Interviewer: What is the target, and where does the binder sit on it?

Designer: It is a peptidase inhibitor from Pseudomonas, possibly one domain of the full protein. The binder, a nanobody, is modelled against a largely helical site with some loop and strand residues. Every structure and change in binding we discuss is a computational prediction, not an observation.

Interviewer: The target sequence is: MPNNPDQCDVSVAQYTLGQKCTPELLEEVRALANGAPVRATGPTYPSTFDRRPRRINLHTNADRIIISIHCG

The starting nanobody is: QVQLQESGGGLVQAGGSLRLSCAASGRTFSTLAMGWYRQAPGKEREFVATINKYGGTLYADSVKGRFTISRDNAKNTVYLQMNSLKPEDTAVYYCAAIDPRRVGVYLRNPTIYDYWGQGTQVTVSS

Computed backbone of the complex, before any changes:
């Protein structure tokens, strides 16, 4: 369970900016997020149309480098 | 300002267990990221485990499944439960804390920790 159930806290993942998004890095962020959902997004990942305010999104470029982090 | 004091070290036979405690003095304990590091003679300080203010944890691969970090904010204390101890776990164990104003830092990186305890010796005999 995250520290605030009403919102996502992107700060736990800010250290990932500029890194290649790998399955190992995703699992590490999930461990730090303590129950909050975490996913990768970007042009090489399938799109979804759902909104989950507690989910952390690691947004990547075409090379799967993490370039931004947001809730949704 | 935060002061850290470790306790619970000692001599234990391989396969045994120890629980380390780190009492923190100072304001804002509940907002600190806390960690355990260890240093064996002649080796560099090594990450063991960290816990953030949200209860999220990371572990070194060498201890995963055997060690558990936890925190009790009411007692201003972080713990390291060490099970299935091996001789290679022999080291001085240090508690560390990060200044709560630092954000976006990688908690495995020892250079980001602002406060360190004096260490407690753990010796695992075969």
């Amino acid at each position: 369970m995250p520290n605030n159930p009403d919102q996502c806290d992107v700060s736990v993942a800010q250290y990932t900016l500029g890194q290649k998004c790998t399955p190992e890095l995703l699992e590490e962020v999930r461990a730090l997020a303590n129950g909050a959902p975490v996913r990768a997004t970007g042009p090489t990942y399938p799109s979804t149309f759902d909104r989950r305010p507690r989910r952390i999104n690691l947004h990547t470029n075409a090379d799967r480098i993490i370039i931004s982090i947001h809730c949704g | 300002q935060v002061q850290l004091q470790e306790s619970g070290g000692g001599l234990v036979q391989a396969g045994g267990s120890l629980r380390l405690s780190c009492a923190a003095s100072g304001r804002t304990f509940s907002t600190l990221a806390m960690g355990w590091y260890r240093q064996a003679p002649g080796k560099e300080r090594e990450f063991v485990a960290t816990i953030n203010k949200y209860g999220g944890t990371l572990y070194a691969d060498s201890v995963k499944g055997r060690f558990t970090i936890s925190r009790d904010n009411a007692k201003n204390t972080v713990y390291l439960q060490m099970n299935s101890l091996k001789p290679e776990d022999t080291a001085v164990y240090y508690c560390a804390a990060i200044d709560p104003r630092r954000v976006g830092v990688y908690l495995r990186n020892p250079t980001i920790y602002d406060y360190w305890g004096q260490g407690t010796q753990v010796t695992v005999s075969s």

Numbering runs sequentially along each chain, without an antibody scheme. What makes contact at the start?

Designer: In the binder's CDR2 loop, N52 hydrogen-bonds to the backbone of target L32, Y54 lies against target N3, D9 and V12, and L58 rests on target E28 and L32. The backbones of binder Y54 and T57 bond to target N34 and A31, respectively. In CDR3, Y106 meets target Y15 and E28, and R108 forms a salt bridge with that same glutamate.

Interviewer: Each mutant is compared with the baseline, the best design so far. What do K53Q and Y54K do together?

Designer: Binder K53 has no stable contact, while Y54 adds a hydrogen bond with target D9 to its packing. The mutant comes out ahead in the prediction and becomes the baseline. Q53 hydrogen-bonds to target S11. K54 bonds to target N3, packs against D9 and V12, and forms a salt bridge with D9. Pairing opposite charges plausibly helps, though this comparison cannot separate the two mutations.

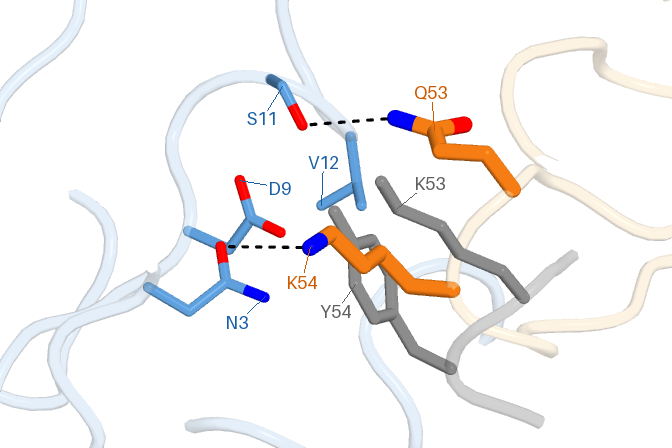
K53Q and Y54K beside target N3, D9, S11 and V12, with old side chains gray, new ones orange and target residues blue. These views use one predicted model apiece and draw its polar contacts as dashes; the discussion ignores those that don't recur across predictions.

Interviewer: What about T57R, in the same loop?

Designer: In this baseline, T57 only grazes target A31 and L32. Predicted affinity rises, and R57 is carried forward. Arginine touches the same two residues just as lightly, so the contacts do not explain the gain.

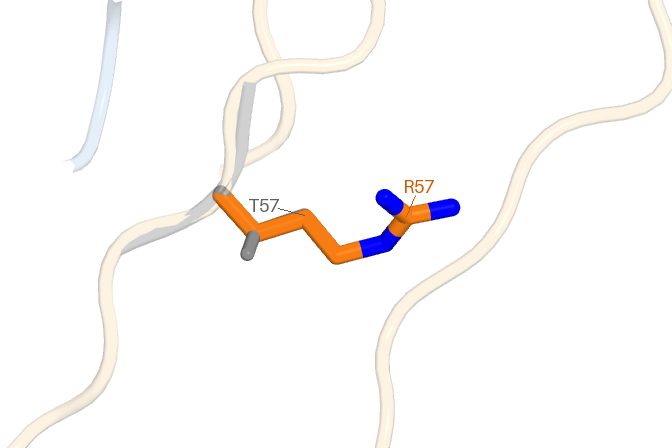
T57R, with no target residue near enough to draw.

Interviewer: And Y106L, in CDR3?

Designer: Y106 now rests against target Q19. The mutant ranks far lower, so tyrosine stays. No reliable bound arrangement emerges, leaving only the inference that a branched hydrophobic group cannot stand in for tyrosine here.

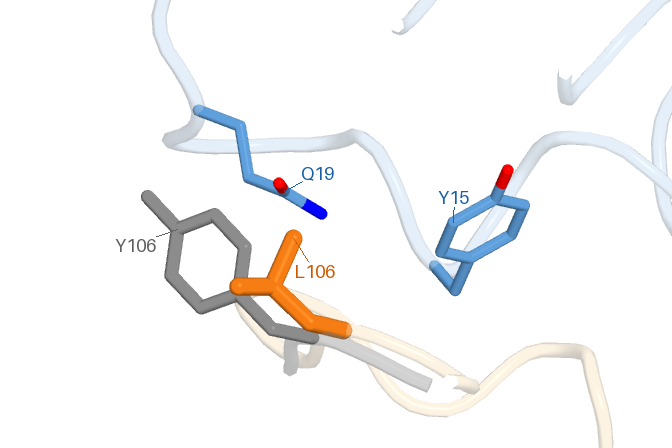
Y106L beside target Y15 and Q19.

Interviewer: How does the neighbouring V105M fare?

Designer: V105 packs against target Y15, and its backbone hydrogen-bonds to target Q19 and the Y15 backbone. Computed binding goes down, and valine is kept. Methionine preserves the packing and the Q19 bond but loses the backbone pairing. Binder Q53 also lets go of target S11, although binder R101 gains a backbone bond to target Q14. Valine branches close to the backbone and favors an extended chain, which may support the pairing.

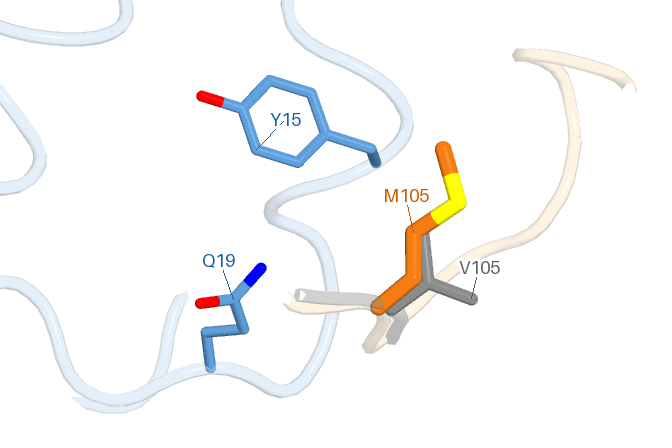
V105M with target Y15 and Q19.

Interviewer: What happens with R57G plus G104A?

Designer: R57 brushes target A31 and L32, while G104 in CDR3 makes backbone-to-backbone hydrogen bonds with target Y15 and L17. The pair is predicted to be severely damaging and is dropped. The mutant cannot be placed with confidence. An added methyl might crowd the paired backbones, or a new glycine might loosen CDR2, but neither effect is isolated.

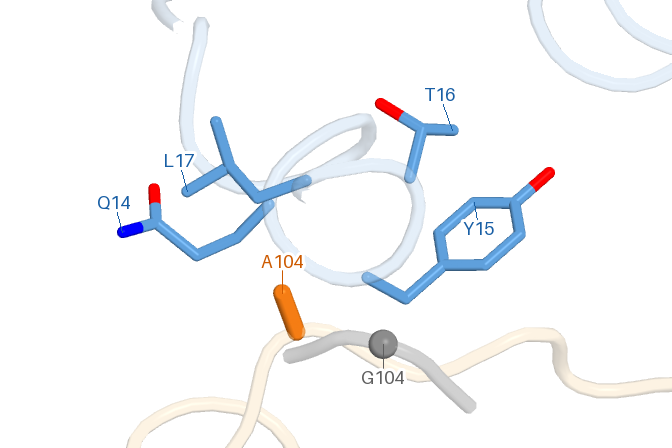
G104A, laid onto the earlier design's pose, with target Q14, Y15, T16 and L17.

Interviewer: What does Y106F do?

Designer: It removes just the hydroxyl from the ring lying on target Q19. Predicted affinity falls steeply, and the baseline stands. F106 packs against target E28 instead, and binder V105 loses its backbone bond to target Y15. A less polar ring may settle in a different place and pull its neighbour out of line.

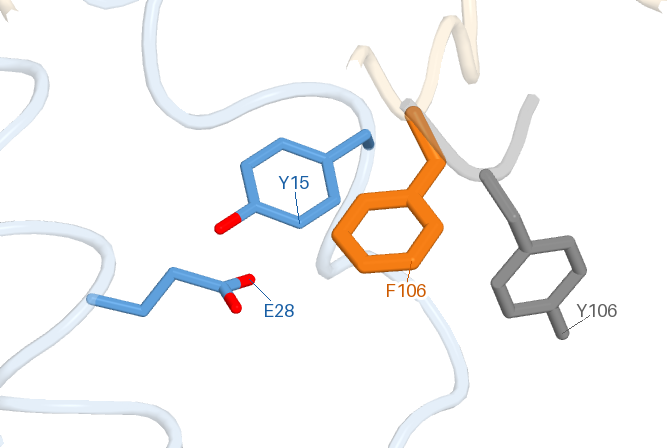
Y106F with target Y15 and E28, the old binder laid onto the new pose.

Interviewer: And an aromatic ring next door, V105Y?

Designer: Valine offers packing on target Y15 and backbone bonds to Y15 and Q19. The mutant comes out behind in the prediction and is set aside. Like methionine, tyrosine keeps everything at this position except the backbone bond to Y15. That suggests larger side chains fit at the expense of backbone geometry.

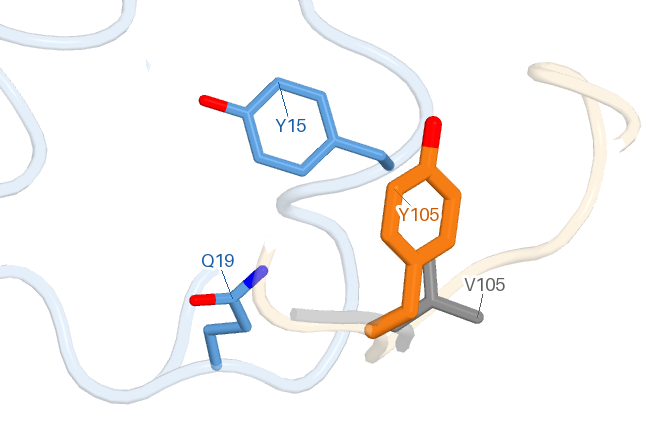
V105Y beside target Y15 and Q19.

Interviewer: What if Y106G removes that side chain altogether?

Designer: That takes away the ring resting on target Q19. The mutant ranks lower and is not kept, though it suffers less than the leucine or phenylalanine versions. G106 only skims target Y15 and Q19, and binder V105 loses its bond to Y15. However, binder V103 now packs against target Y15, and binder L107 against target L32. A more flexible loop may partly compensate.

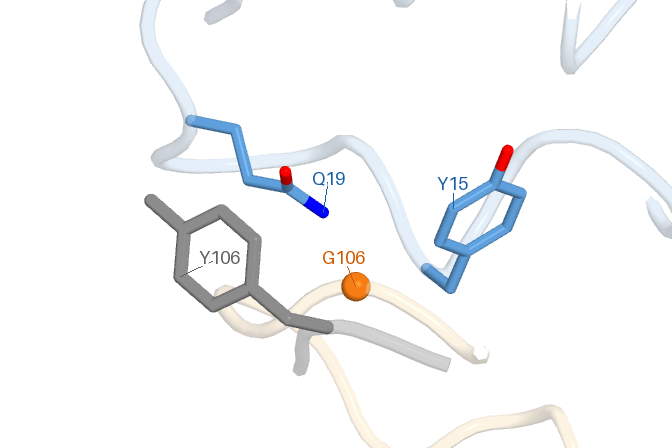
Y106G with target Y15 and Q19.

Interviewer: And a negative charge there, Y106D?

Designer: Again the starting point is tyrosine against target Q19. Computed binding goes down, so Y106 remains. The binder shifts, with D106 lying against target Y15. Binder V103 leaves target L17, and binder G104 loses both backbone bonds. The cost probably reflects displacement of this whole stretch of CDR3.

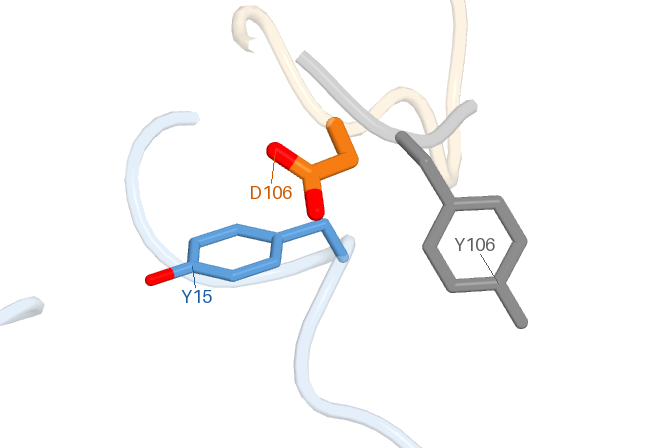
Y106D with target Y15, the old binder laid onto the new pose.

Interviewer: Back in CDR2, what about R57M?

Designer: R57 has only glancing contact with target A31 and L32. Methionine is predicted to be tolerated, with essentially no change, and the baseline keeps arginine. M57 makes the same faint contacts. Positive charge therefore seems unnecessary, and a long, flexible side chain may be the useful shared feature.

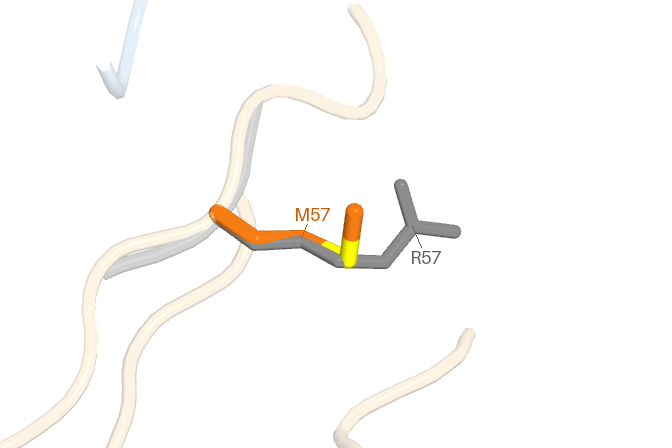
R57M, with no target residue close enough to show.

Interviewer: How does Q53Y compare?

Designer: Q53 hydrogen-bonds to target S11. With tyrosine, predicted affinity falls sharply, so glutamine stays. Yet Y53 bonds to both target D9 and S11 and packs against V12. These contacts do not account for the loss, a reminder that extra interactions need not improve a design.

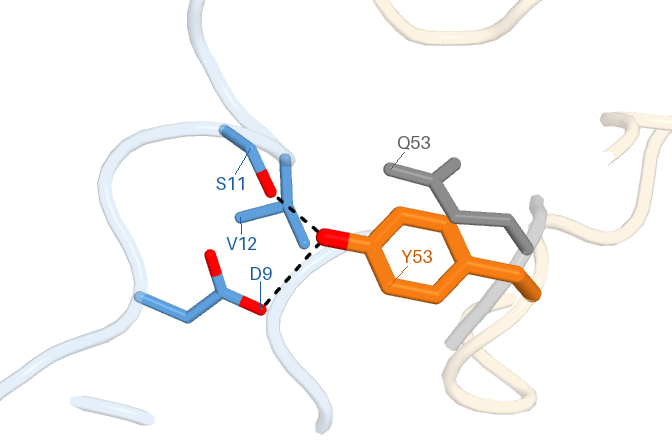
Q53Y beside target D9, S11 and V12.

Interviewer: What about K54Y, which restores the starting residue?

Designer: K54 lies against target D9 and V12 and makes the salt bridge to D9. The reversion ranks far lower and is discarded. It has no dependable pose to inspect, but it does isolate position 54: in this background lysine matters, plausibly through its charge.

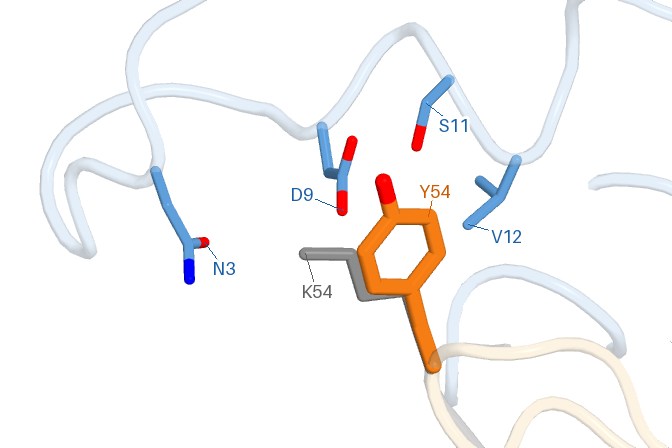
K54Y, laid onto the earlier design's pose, with target N3, D9, S11 and V12.

Interviewer: And G56N together with L58S?

Designer: In CDR2, G56 lightly touches target A31, L32 and N34, and L58 rests on target E28. This mutant comes out far behind in the prediction, and neither mutation is kept. Its placement is uncertain. Added bulk at 56 or lost packing at 58 could be responsible.

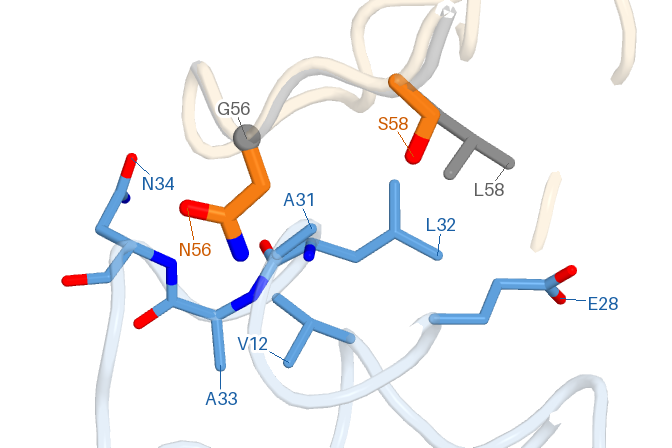
G56N and L58S, laid onto the earlier design's pose, with target V12, E28, A31, L32, A33 and N34.

Interviewer: What does K54L do?

Designer: It replaces the lysine that covers target V12 and pairs with target D9. Computed binding goes down a long way, so K54 stays. Leucine still packs against both but cannot form the salt bridge, and over in CDR3, G104 and V105 lose their pairing with the target backbone. Taken with tyrosine, this suggests that packing is insufficient and that the charge helps seat the whole binder.

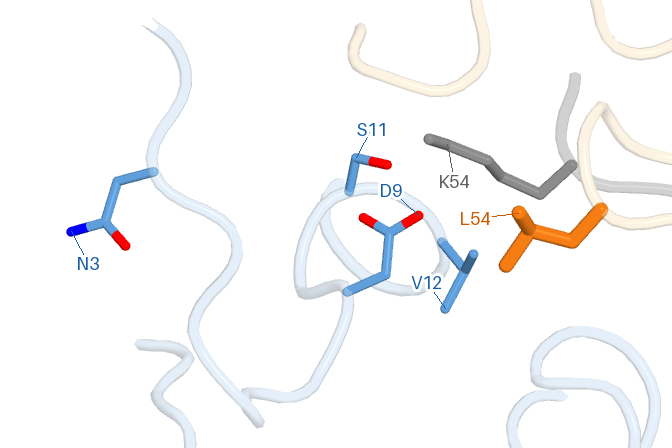
K54L with target N3, D9, S11 and V12.

Interviewer: What about A33L, in the binder's CDR1?

Designer: That alanine makes no lasting contact with the target. The mutation is predicted to be advantageous and joins the baseline. Leucine has no lasting contact either, but binder R101 gains a backbone hydrogen bond to target Q14. The benefit looks indirect, perhaps from the larger side chain supporting CDR3.

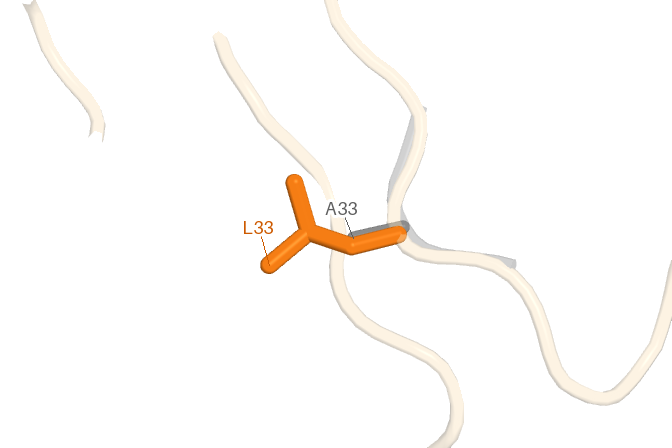
Binder A33L, with no target residue near enough to draw.

Interviewer: On that baseline, how do L58I and G104L fare?

Designer: L58 sits against target E28, and G104 pairs with the backbone of target Y15 and L17. The mutant ranks much lower and is dropped. I58 packs against target E28 and L32, whereas L104 loses both bonds and scarcely reaches Y15. Binder Q53 releases target S11, and binder R101 and V103 release target Q14. Crowding at 104 is a likely cause, though isoleucine cannot be cleared.

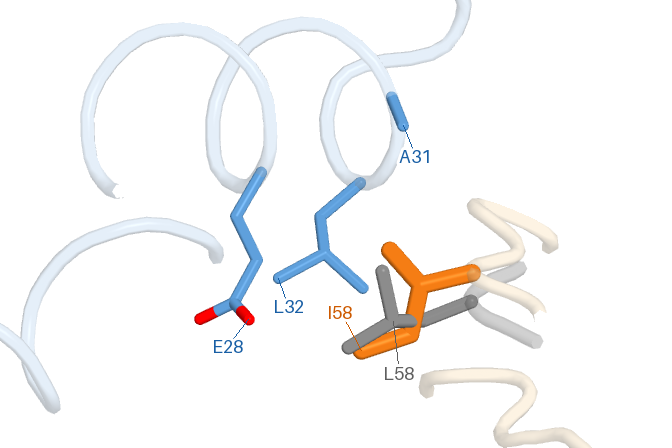
L58I beside target E28, A31 and L32.

Interviewer: And T50R, at the beginning of CDR2?

Designer: T50 just brushes target L32. Arginine is predicted to be highly damaging, so threonine remains. No convincing complex is modelled. One possibility is that a long, charged side chain fits poorly beside that hydrophobic leucine.

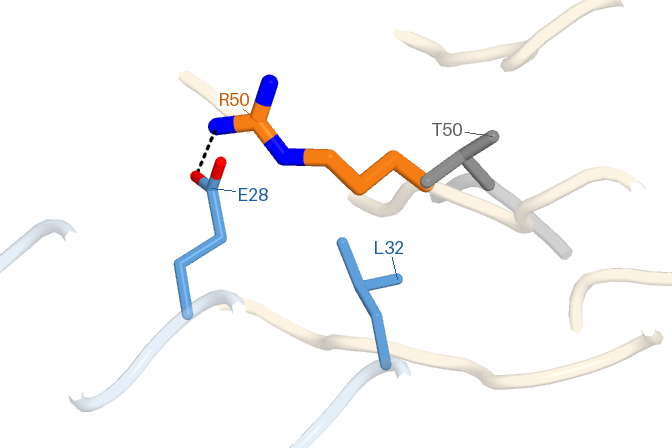
T50R with target E28 and L32.

Interviewer: What happens when V105D and Y106V are combined?

Designer: The V105 backbone bonds to target Y15 and Q19, and Y106 leans on Q19. Predicted affinity falls heavily, and the baseline holds. D105 keeps only the Q19 bond, while V106 moves onto target E24, L25 and E28. Binder V103 gains contact with target Y15, and binder L107 with target E28. Meanwhile binder N52, Q53 and K54 lose interactions with target L32, S11 and D9, respectively. CDR3 appears to resettle at the expense of CDR2, through either mutation or both.

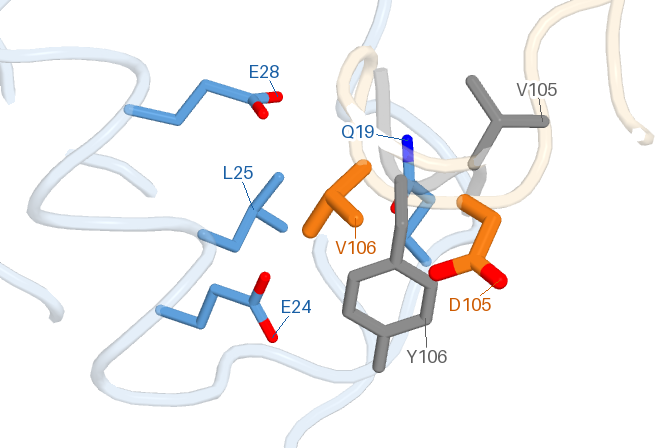
V105D and Y106V with target Q19, E24, L25 and E28, the old binder laid onto the new pose.

Interviewer: What about G56N alone?

Designer: G56 sits in light contact with target A31, L32 and N34. The mutant comes out far behind in the prediction, so glycine stays. N56 packs against target L32 and N34 and bonds to the L32 backbone. But binder K54 loses its packing on target D9 and V12 and its backbone bond to target N34. The new side chain seems to gain its contacts by dislodging a more valuable neighbour.

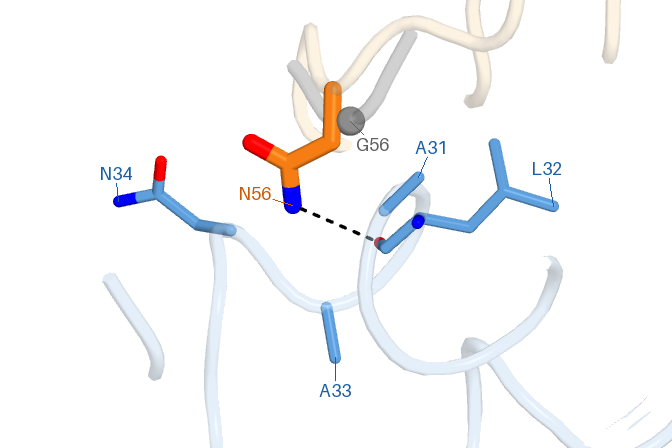
G56N beside target A31, L32, A33 and N34.

Interviewer: Which design ranks highest overall?

Designer: The one carrying A33L, K53Q, Y54K and T57R. It ranks far higher than the start, and its interface is predicted with confidence. Its sequence is: QVQLQESGGGLVQAGGSLRLSCAASGRTFSTLLMGWYRQAPGKEREFVATINQKGGRLYADSVKGRFTISRDNAKNTVYLQMNSLKPEDTAVYYCAAIDPRRVGVYLRNPTIYDYWGQGTQVTVSS

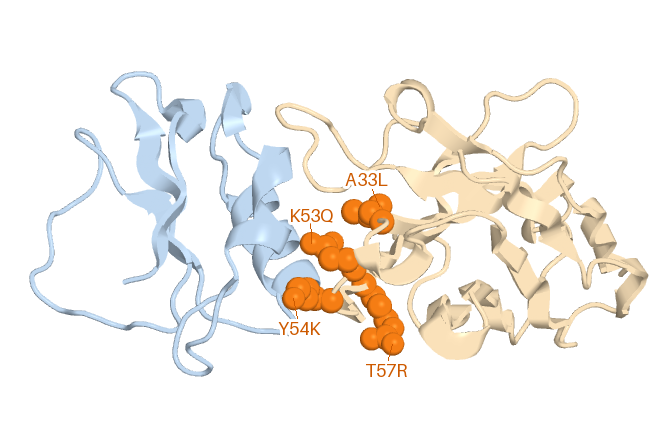
The whole final complex, target pale blue and binder pale orange, with side chains that differ from the start as orange spheres.

Interviewer: So what does this target want from a binder?

Designer: The predictions favor two anchoring regions. In CDR2, they favor lysine at 54 against target D9 and V12, amide side chains at 52 and 53 bonding to the target's L32 backbone and S11, glycine at 56, and leucine at 58 against target E28.

In CDR3, they favor G104 and V105 pairing with the target backbone around Y15 and L17. Nearby, binder V103 covers target Q14 and L17, Y106 rests on target Q19, L107 meets target Y15, and R108 pairs with the charge of target E28. Leucine at binder position 33 and a long side chain at 57 are favored despite little direct contact.

The predictions argue against uncharged replacements at 54, tyrosine at 53, arginine at 50, added bulk at 56, 105 and probably 104, and replacing Y106. Above all, they favor keeping both loops seated together over gaining new contacts in just one.